# Redesigning an antibody against a DUF3291 protein

The target is a DUF3291 domain-containing protein from Nocardiopsis: MSTLLRRRSSSDHSRPAQNRFRAERPSRAAGPVLVEYRVITGEPAHLKVLARALRERIEDHMGHLGEVHFRHEEDRIRWVHLWHDATDLRSFVERTHDDLLAYRRESGTFPTVERTLWWSTAGTETTLDEAAGRAVHLREHGPRPHAFTLASPVPA

The starting antibody Fv, numbered sequentially along its heavy chain (HC) and light chain (LC): VH: QVQLVQSGAEVKKPGASVKVSCKASGYIFTNYNINWVRQAPGQGLEWIGVIQIKKDKPWLDQKFKDRVTITVDKSTSTAYMELSSLRSEDTAVYYCARANPRYDALHYWGQGTLVTVSS VL: EIVLTQSPATLSLSPGERATLSCRASESLLLDELVFLNWFQQKPGQPPKLLIHAASYLESGVPSRFSGSGSGTDFTLTISSLEPEDFAVYFCQQSVSYPYTFGGGTKVEIK

In silico complex, binder last:
């Protein structure tokens, strides 16, 4: 089944109606959702291929609740996605390991991958500046409820 | 059964070249990478480089980039490593090894080829 | 390039004793939950034999007395009770980035 709802926001009215209709925050997210901020840095041509693969794999992935932001700069991808819980996110991460290996086979090295997680009842309103601030906090203080990792998860 | 069989020992003079072969059997040759590793007598292991067989694309450690050529012959399932401008410190056992795709762990190794460089 | 430092260089033990071998990496070997640290055993006149991949996964046919653990930059190979065939040199190797590198080795020798 497709197509999780990513996106939205009336502030983004310049885009065509590409948003998939996902059962959103009301029924599936009675409590908080897991917000994922991910930054991937690498060689532009290989990064473009990786980004396409990741976006194809996330389509209809169980527990993916939507994409709030996606920004692809030449050597860097930044995204903010919403997840039901850490188990579903971990399943996606495991599903995409072969795409990272393909990147290394083509370029000779892995991209840099950073991931910052937190629970939020307002996940759809996350800005990239807020997400970057949480990533800095995680880097400076280690895993805390404000910002944590899959390796050191914090319960909702 | 996966097998990597290397060419026999070589004795060379400084300044010469040597070409070591590694014939693979028991698997689909183009589906896996071949790495080259050497070990000087009494010393540790030193990675030389790798070749992606399917794309005929090598990657070499910078210290070898000017002297090593890694090639393949897909029709005979054979990889080659040629080292030129030999010096006495190139005396070592040279290994080929097949990496498994997921972690690039070097699961299968050739028997090794001793290359001795002496004047 | 990533430097792997193994300690001790030599470990002199008797059969039946526990061996603990250390490998430390100059950079993290962790990428997106994957760990790229492998362990090899080498006996004289033989090529290296892969024992463990991804820090902790034993290769087929490797006895359960061998185990690996570690995170990021610090890794350990443990042999719970040494058998006569375990006296050998052990190498760690990283496969996260080219050039791949090996540790200097730990020789486990009979006391």
């Amino acid at each position: 089944m497709s197509t999780l709802l990513r996106r939205r926001s009336s502030s983004d009215h310049s885009r065509p109606a590409q948003n998939r209709f996902r059962a959103e925050r009301p029924s599936r997210a009675a409590g908080p959702v897991l917000v994922e901020y991910r930054v991937i840095t690498g060689e532009p041509a290989h990064l473009k291929v990786l980004a396409r693969a990741l976006r194809e794999r996330i389509e209809d992935h169980m527990g993916h609740l939507g994409e709030v932001h996606f920004r692809h700069e030449e050597d860097r991808i930044r995204w903010v996605h919403l997840w039901h819980d850490a188990t579903d996110l971990r399943s996606f991460v495991e599903r995409t390991h072969d795409d990272l290996l393909a990147y290394r086979r083509e370029s000779g090295t892995f991209p840099t991958v950073e991931r910052t997680l937190w629970w939020s009842t307002a996940g759809t309103e996350t800005t990239l500046d807020e997400a970057a601030g949480r990533a800095v906090h995680l880097r400076e203080h280690g895993p805390r409820p404000h910002a944590f990792t899959l390796a050191s998860p914090v319960p909702a | 059964q996966v097998q990597l069989v290397q060419s026999g020992a070589e004795v060379k003079k400084p300044g010469a070249s040597v070409k070591v072969s590694c014939k693979a059997s028991g698997y689909i040759f183009t589906n896996y990478n071949i790495n080259w590793v050497r070990q000087a007598p009494g010393q540790g292991l030193e990675w030389i480089g790798v070749i992606q067989i399917k794309k005929d694309k090598p990657w070499l450690d910078q210290k070898f980039k000017d002297r090593v050529t890694i090639t393949v012959d897909k029709s005979t399932s054979t990889a080659y490593m040629e080292l030129s401008s030999l010096r006495s410190e190139d005396t070592a056992v040279y290994y080929c090894a097949r990496a498994n795709p997921r972690y690039d762990a070097l699961h299968y190794w050739g028997q090794g080829t001793l290359v001795t460089v002496s004047s | 390039e990533i430097v792997l430092t193994q300690s001790p260089a030599t470990l002199s033990l008797s059969p039946g004793e526990r061996a603990t071998l250390s490998c430390r990496a100059s950079e993290s070997l962790l990428l997106d939950e994957l760990v790229f640290l492998n362990w090899f055993q080498q006996k004289p006149g033989q090529p290296p034999k892969l024992l463990i991949h991804a820090a902790s996964y034993l290769e087929s046919g490797v006895p359960s007395r061998f185990s690996g653990s570690g995170s990021g930059t610090d890794f350990t190979l443990t042999i719970s009770s040494l058998e006569p065939e375990d006296f050998a040199v052990y190498f760690c190797q990283q496969s996260v980035s080219y050039p791949y590198t090996f540790g200097g080795g730990t020789k486990v020798e009979i006391k």

All structures and outcomes here come from computation, and none has been measured.

## The heavy-chain loops and their light-chain neighbours

Trial 1. What happens with leucine in place of HC Pro101 and glutamine in place of LC Asp32?

Prediction: The variant is predicted to bind far worse than the starting design, which remains the template, the best design so far. LC Asp32, in CDR-L1, forms salt bridges with target Arg38 and Arg115, which neutral glutamine cannot make. HC Pro101, in CDR-H3, only grazes the target. The variant has no reliable pose, and either change could be responsible.

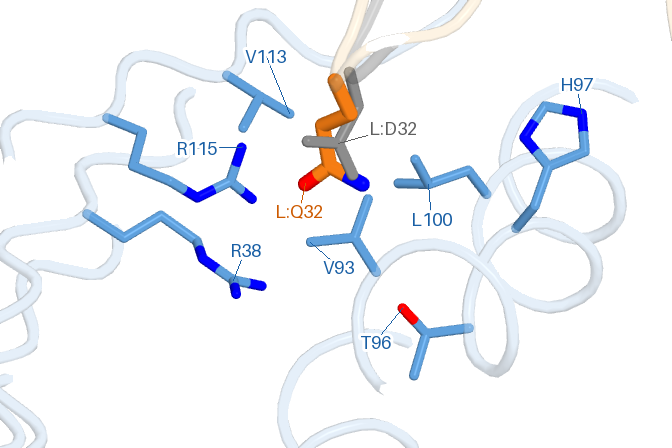
Glutamine (orange) in place of LC Asp32 (gray), with target residues including Arg38, His97 and Arg115 in blue. Only one of the repeated predictions is pictured each time, with dashes for its possible hydrogen bonds; the text follows the consensus of the predictions, so the two can differ.

Trial 2. What about arginine in place of HC Lys57 and methionine in place of HC Arg102?

Prediction: Predicted affinity is much lower. In the template, HC Lys57 hydrogen-bonds to the backbone of target Glu106, while HC Arg102 bonds to target His97 and rests against Leu101. Methionine lacks arginine's hydrogen-bond donors, a possible cost, but the new pose is too uncertain to interpret.

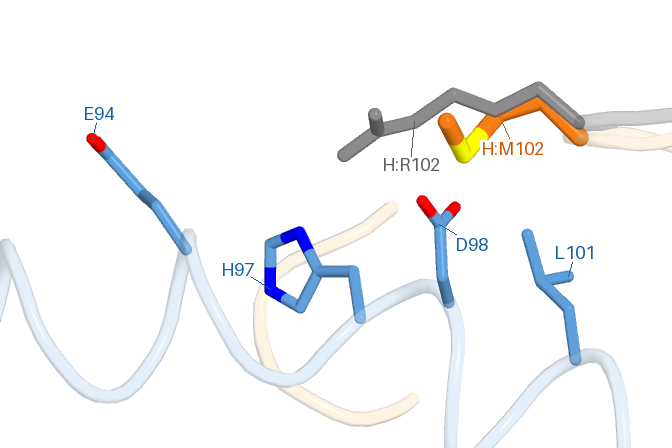
Methionine in place of HC Arg102, overlaid on the template's pose near target His97, Asp98 and Leu101.

Trial 3. How does histidine in place of HC Pro101 fare alone?

Prediction: It underperforms badly in silico and yields no dependable pose. Proline only brushes target Leu101 and Arg105, so contacts don't explain this. Its ring may shape CDR-H3, or histidine may be too bulky.

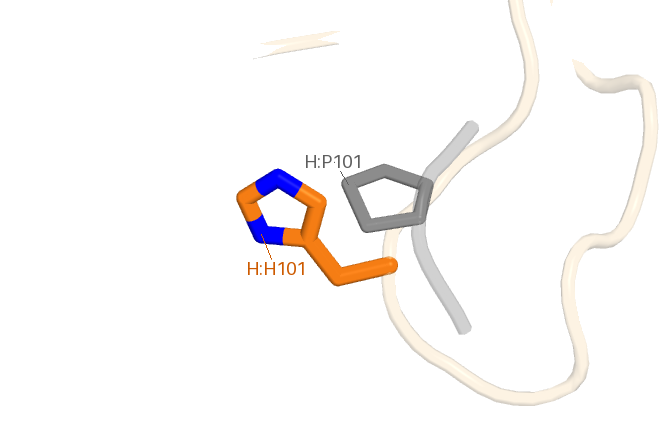
Histidine in place of HC Pro101, with no target residue close enough to draw.

Trial 4. What comes of isoleucine in place of HC Asp104 and histidine in place of LC Tyr98?

Prediction: The pair is predicted to bind much more weakly. HC Asp104 forms a salt bridge with target Arg104, and LC Tyr98, in CDR-L3, lies against target Gly108. Losing the charge pair plausibly hurts, though the changes are not separated and the variant cannot be placed confidently.

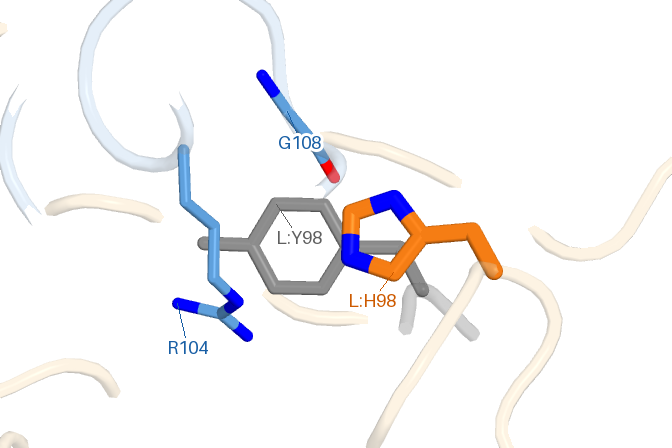
Histidine in place of LC Tyr98, near target Arg104 and Gly108.

## The light-chain loops

Trial 5. And threonine in place of LC Asp32, with isoleucine in place of LC Tyr100?

Prediction: Predicted affinity is far lower, with no trustworthy pose. Threonine lacks the charge that pairs with target Arg38 and Arg115, and isoleucine cannot reproduce tyrosine's hydrogen bond to target Arg104. Either loss, or the missing aromatic ring, might matter.

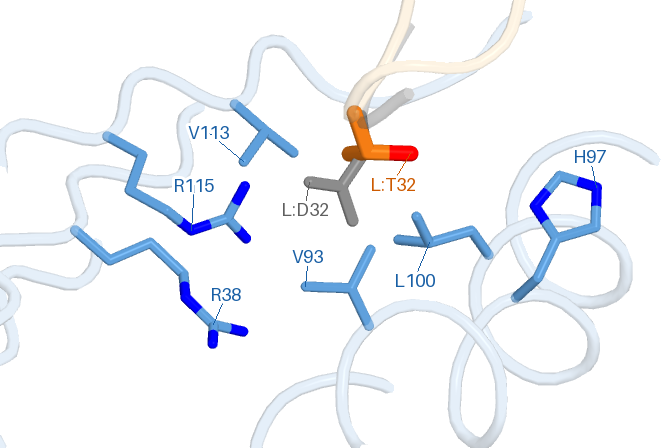
Threonine in place of LC Asp32, near target Arg38, His97 and Arg115.

Trial 6. What do phenylalanine in place of LC Leu31 and tryptophan in place of LC Phe36 do?

Prediction: This design is predicted to bind worse. Both positions keep their partners, including target Phe110. LC Phe31 adds target Leu100 and Pro111, and LC Trp36 adds target His97. However, HC Arg102 loses its packing against target Leu101, and LC Asp32 against target Val113, so the larger rings may displace their neighbours.

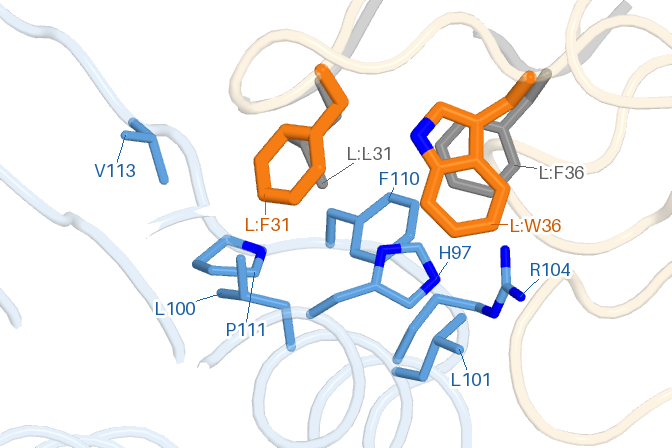
Phenylalanine in place of LC Leu31 and tryptophan in place of LC Phe36, around target His97, Leu100 and Phe110.

Trial 7. Does glutamine in place of LC Ser97 matter?

Prediction: It underperforms the template in silico. Both side chains merely skim target Thr109, leaving the drop unexplained by contacts.

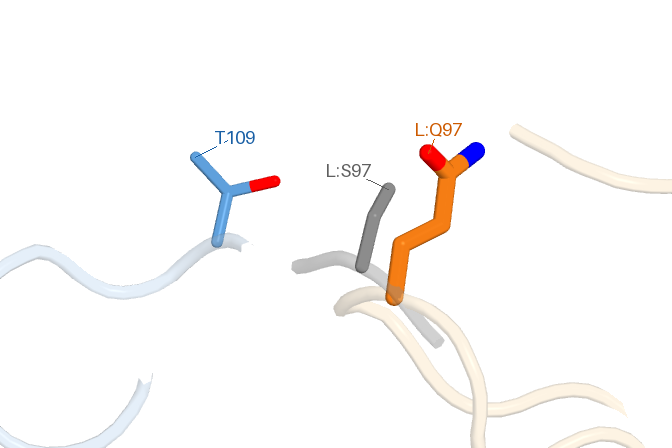
Glutamine in place of LC Ser97, beside target Thr109.

Trial 8. What about tryptophan in place of LC Tyr98?

Prediction: The variant is predicted to bind far worse, and its pose is unresolved. Tyrosine sits against target Gly108, where the absence of a side chain lets a ring approach the backbone. Tryptophan's double ring may not fit there.

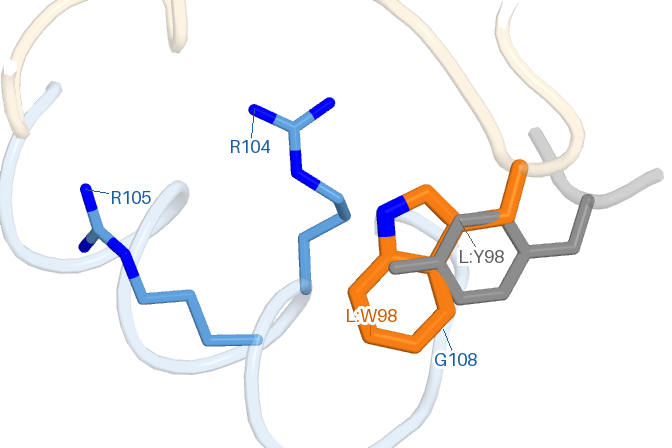
Tryptophan in place of LC Tyr98, near target Arg104, Arg105 and Gly108.

Trial 9. How do valine in place of LC Phe36 and glutamate in place of LC Ser97 fare?

Prediction: Together they underperform severely in silico, without a reliable pose. LC Phe36 covers the hydrophobic target residues Leu101 and Phe110, which valine may be too short to reach. Glutamate, adding charge near target Thr109, could also contribute.

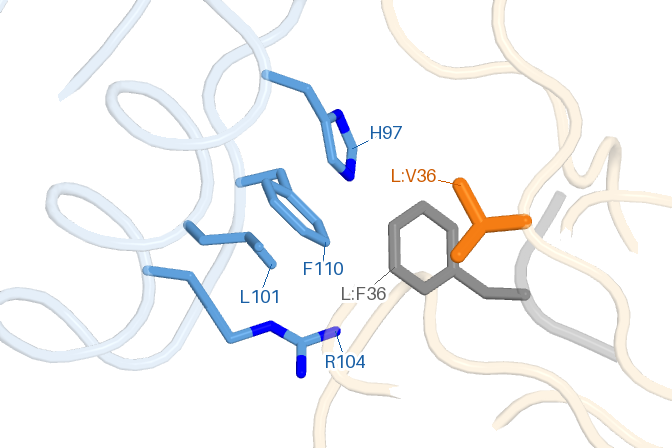
Valine in place of LC Phe36, near target Leu101 and Phe110.

Trial 10. What follows from alanine in place of HC Pro101 and leucine in place of LC Tyr98?

Prediction: Predicted affinity is lower. Alanine, like proline, hardly meets the target. Leucine gives up tyrosine's contact with target Gly108, and nearby LC Val96 loses target Phe110. That suggests a looser CDR-L3, although alanine may share the blame.

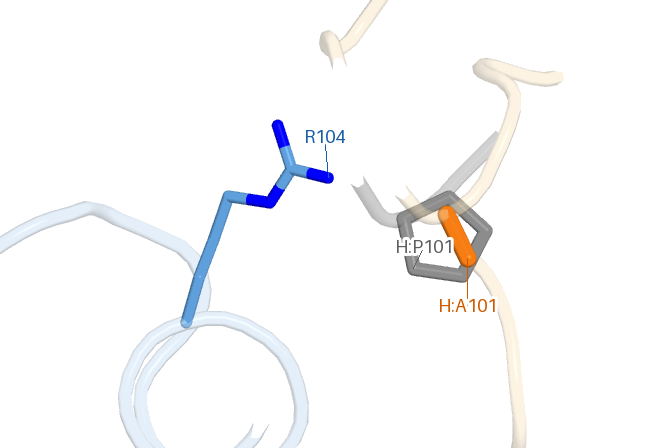
Alanine in place of HC Pro101 near target Arg104, with the template overlaid on the new pose.

Trial 11. What happens with tyrosine in place of LC Leu31 and asparagine in place of LC Ser95?

Prediction: This design is predicted to bind far more tightly, and both changes enter the template. Where leucine touches target Phe110 and Val113, tyrosine packs against Leu100, Phe110 and Pro111 and hydrogen-bonds to the Pro111 backbone. A ring with a polar tip seems well suited to this hydrophobic patch.

LC Asn95 keeps serine's backbone hydrogen bond to target Arg104, which gains another from LC Val96 and packing from LC Tyr100. Either change could drive the gain.

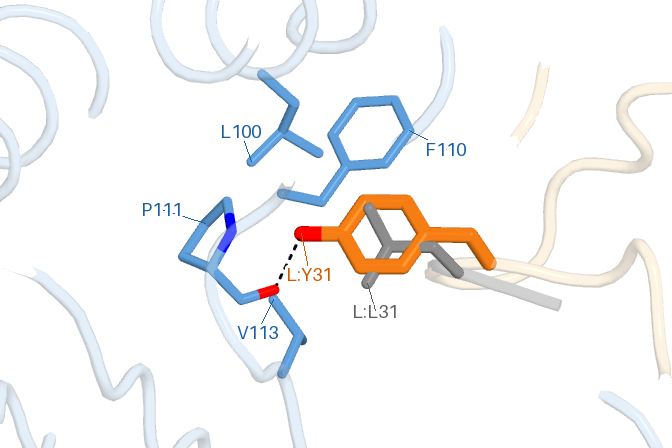
Tyrosine in place of LC Leu31, among target Leu100, Phe110, Pro111 and Val113.

## Along the target helix and its adjoining loop

Trial 12. What does asparagine in place of HC Gln52 do?

Prediction: It outperforms the template in silico and is carried forward. In CDR-H2, glutamine hydrogen-bonds to target Glu106, whereas asparagine bonds to the backbone of target Arg105. HC Trp59 gains packing against both, so the shorter amide may let the loop settle closer.

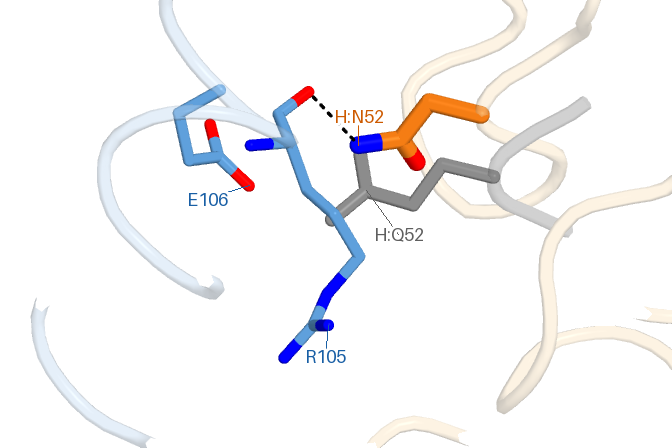
Asparagine in place of HC Gln52, beside target Arg105 and Glu106.

Trial 13. How about isoleucine in place of LC Tyr31 and phenylalanine in place of LC Glu33?

Prediction: Predicted affinity is much lower. Isoleucine retains only target Phe110, losing the Pro111 hydrogen bond. Phenylalanine adds packing against target Arg90 and Glu94 but forfeits glutamate's salt bridge to Arg115. HC Asn52 also loses its bond to target Arg105. The added packing apparently cannot repay these losses.

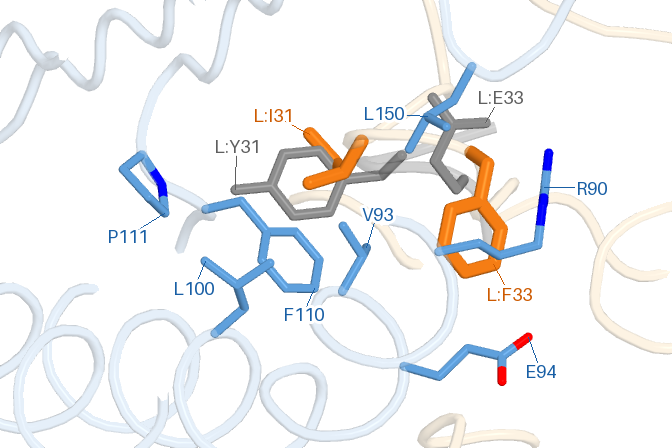
Isoleucine in place of LC Tyr31 and phenylalanine in place of LC Glu33, near target Arg90, Val93 and Phe110.

Trial 14. What comes of serine in place of HC Ala105 and glutamate in place of LC Asp32?

Prediction: Predicted affinity is essentially unchanged, and the template stays. Neither alanine nor serine makes lasting contact. Glutamate keeps the salt bridge to target Arg115, loses the one to Arg38 and picks up Val113, perhaps an even trade.

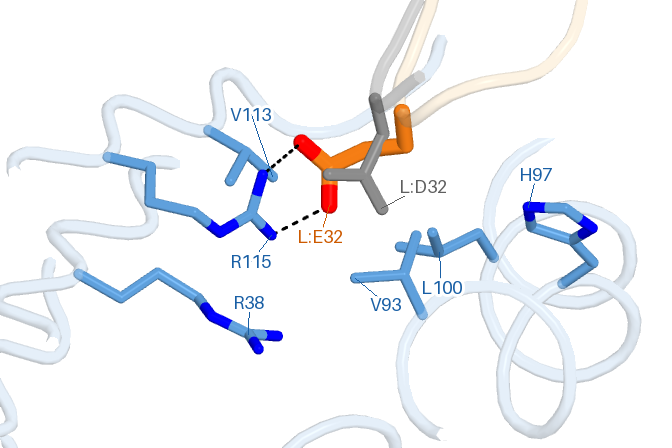
Glutamate in place of LC Asp32, near target Arg38, Val113 and Arg115.

Trial 15. And phenylalanine in place of LC Tyr31, with aspartate in place of LC Tyr98?

Prediction: The pair is predicted to bind far more weakly. Phenylalanine preserves the packing but lacks the hydroxyl to bond with target Pro111. Aspartate loses the ring's packing against target Arg104 and Gly108, while LC Val96 loses its hydrogen bond to that arginine. Both changes are plausible culprits.

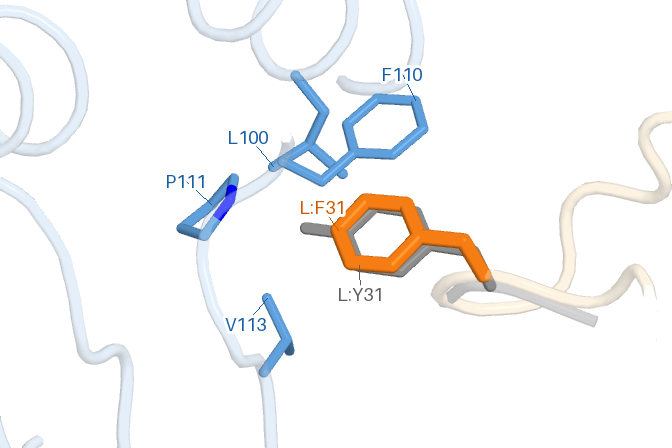
Phenylalanine in place of LC Tyr31, among target Leu100, Phe110, Pro111 and Val113.

Trial 16. How does glutamate in place of LC Asp32 fare alongside phenylalanine in place of LC Tyr100?

Prediction: The combination is predicted to bind better and becomes the template. Glutamate again keeps target Arg115 and releases Arg38, now adding Val93 and Val113. Phenylalanine still lies against target Arg104, without tyrosine's hydrogen bond, and LC Glu33 gains a salt bridge to target Arg90. Trial 14 hints that glutamate alone is insufficient, but phenylalanine is not tested separately.

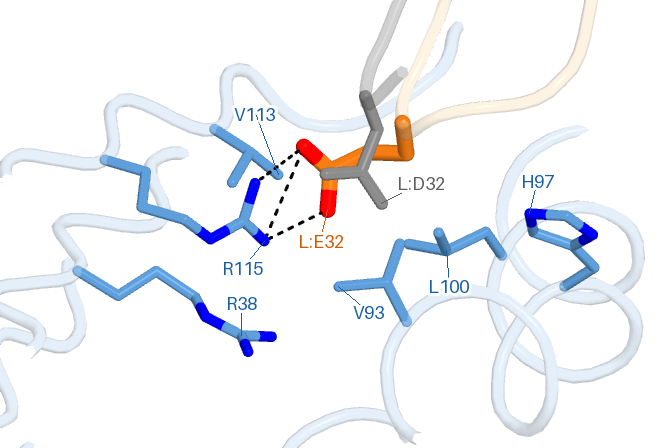
Glutamate in place of LC Asp32, near target Val93, Val113 and Arg115.

Trial 17. What about methionine in place of HC Asn33?

Prediction: It performs about the same in silico, so asparagine stays. Both side chains rest against target Arg105, suggesting that this CDR-H1 contact does not require an amide.

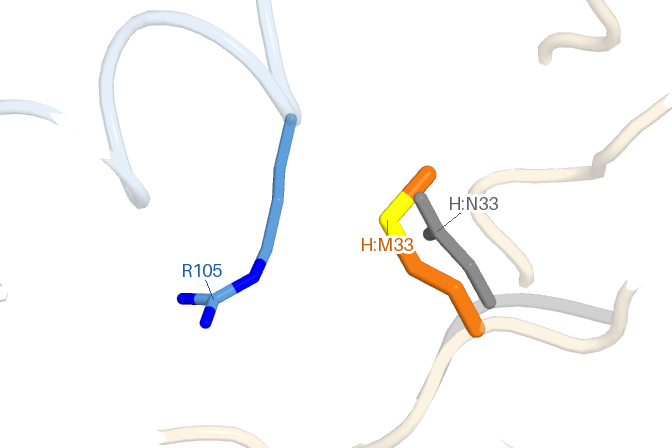
Methionine in place of HC Asn33, beside target Arg105.

## The whole interface

The best design comes from trial 16 and is predicted to bind far better than the start. It carries HC Asn52 and LC Tyr31, Glu32, Asn95 and Phe100: VH: QVQLVQSGAEVKKPGASVKVSCKASGYIFTNYNINWVRQAPGQGLEWIGVINIKKDKPWLDQKFKDRVTITVDKSTSTAYMELSSLRSEDTAVYYCARANPRYDALHYWGQGTLVTVSS VL: EIVLTQSPATLSLSPGERATLSCRASESLLYEELVFLNWFQQKPGQPPKLLIHAASYLESGVPSRFSGSGSGTDFTLTISSLEPEDFAVYFCQQNVSYPFTFGGGTKVEIK

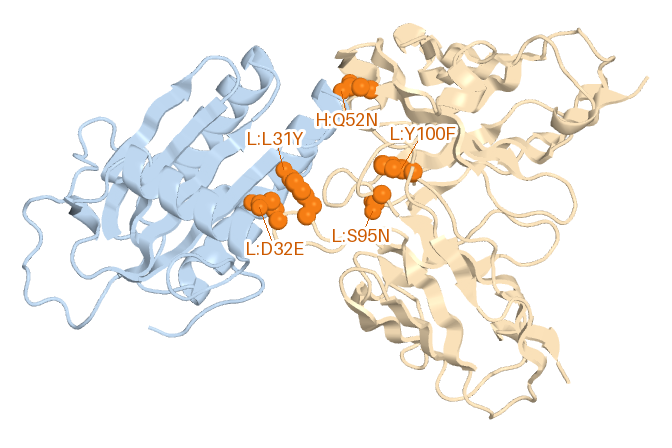
The final complex, with the target pale blue, the binder pale orange and changed side chains as orange spheres.

The predictions favor aromatic rings over the target's hydrophobic patch of Leu100, Leu101 and Phe110. LC Phe36 supplies one and LC Tyr31 another, with a hydroxyl that reaches the backbone of target Pro111. They also favor acids facing the target's arginines: LC Glu32 for Arg115, LC Glu33 for Arg90, and HC Asp104 for Arg104 and Arg105.

Around target Arg104, the preferred arrangement combines backbone hydrogen bonds from LC Asn95 and Val96 with the rings of LC Tyr98 and Phe100. Along target Arg105 to Gly108, it uses a short amide at HC Asn52, a positive charge at HC Lys55 and the broad face of HC Trp59.

Single changes argue against histidine in place of HC Pro101, tryptophan in place of LC Tyr98 and glutamine in place of LC Ser97. Paired changes suggest, less certainly, that removing the interface's acids or swapping its rings for smaller side chains lowers predicted affinity.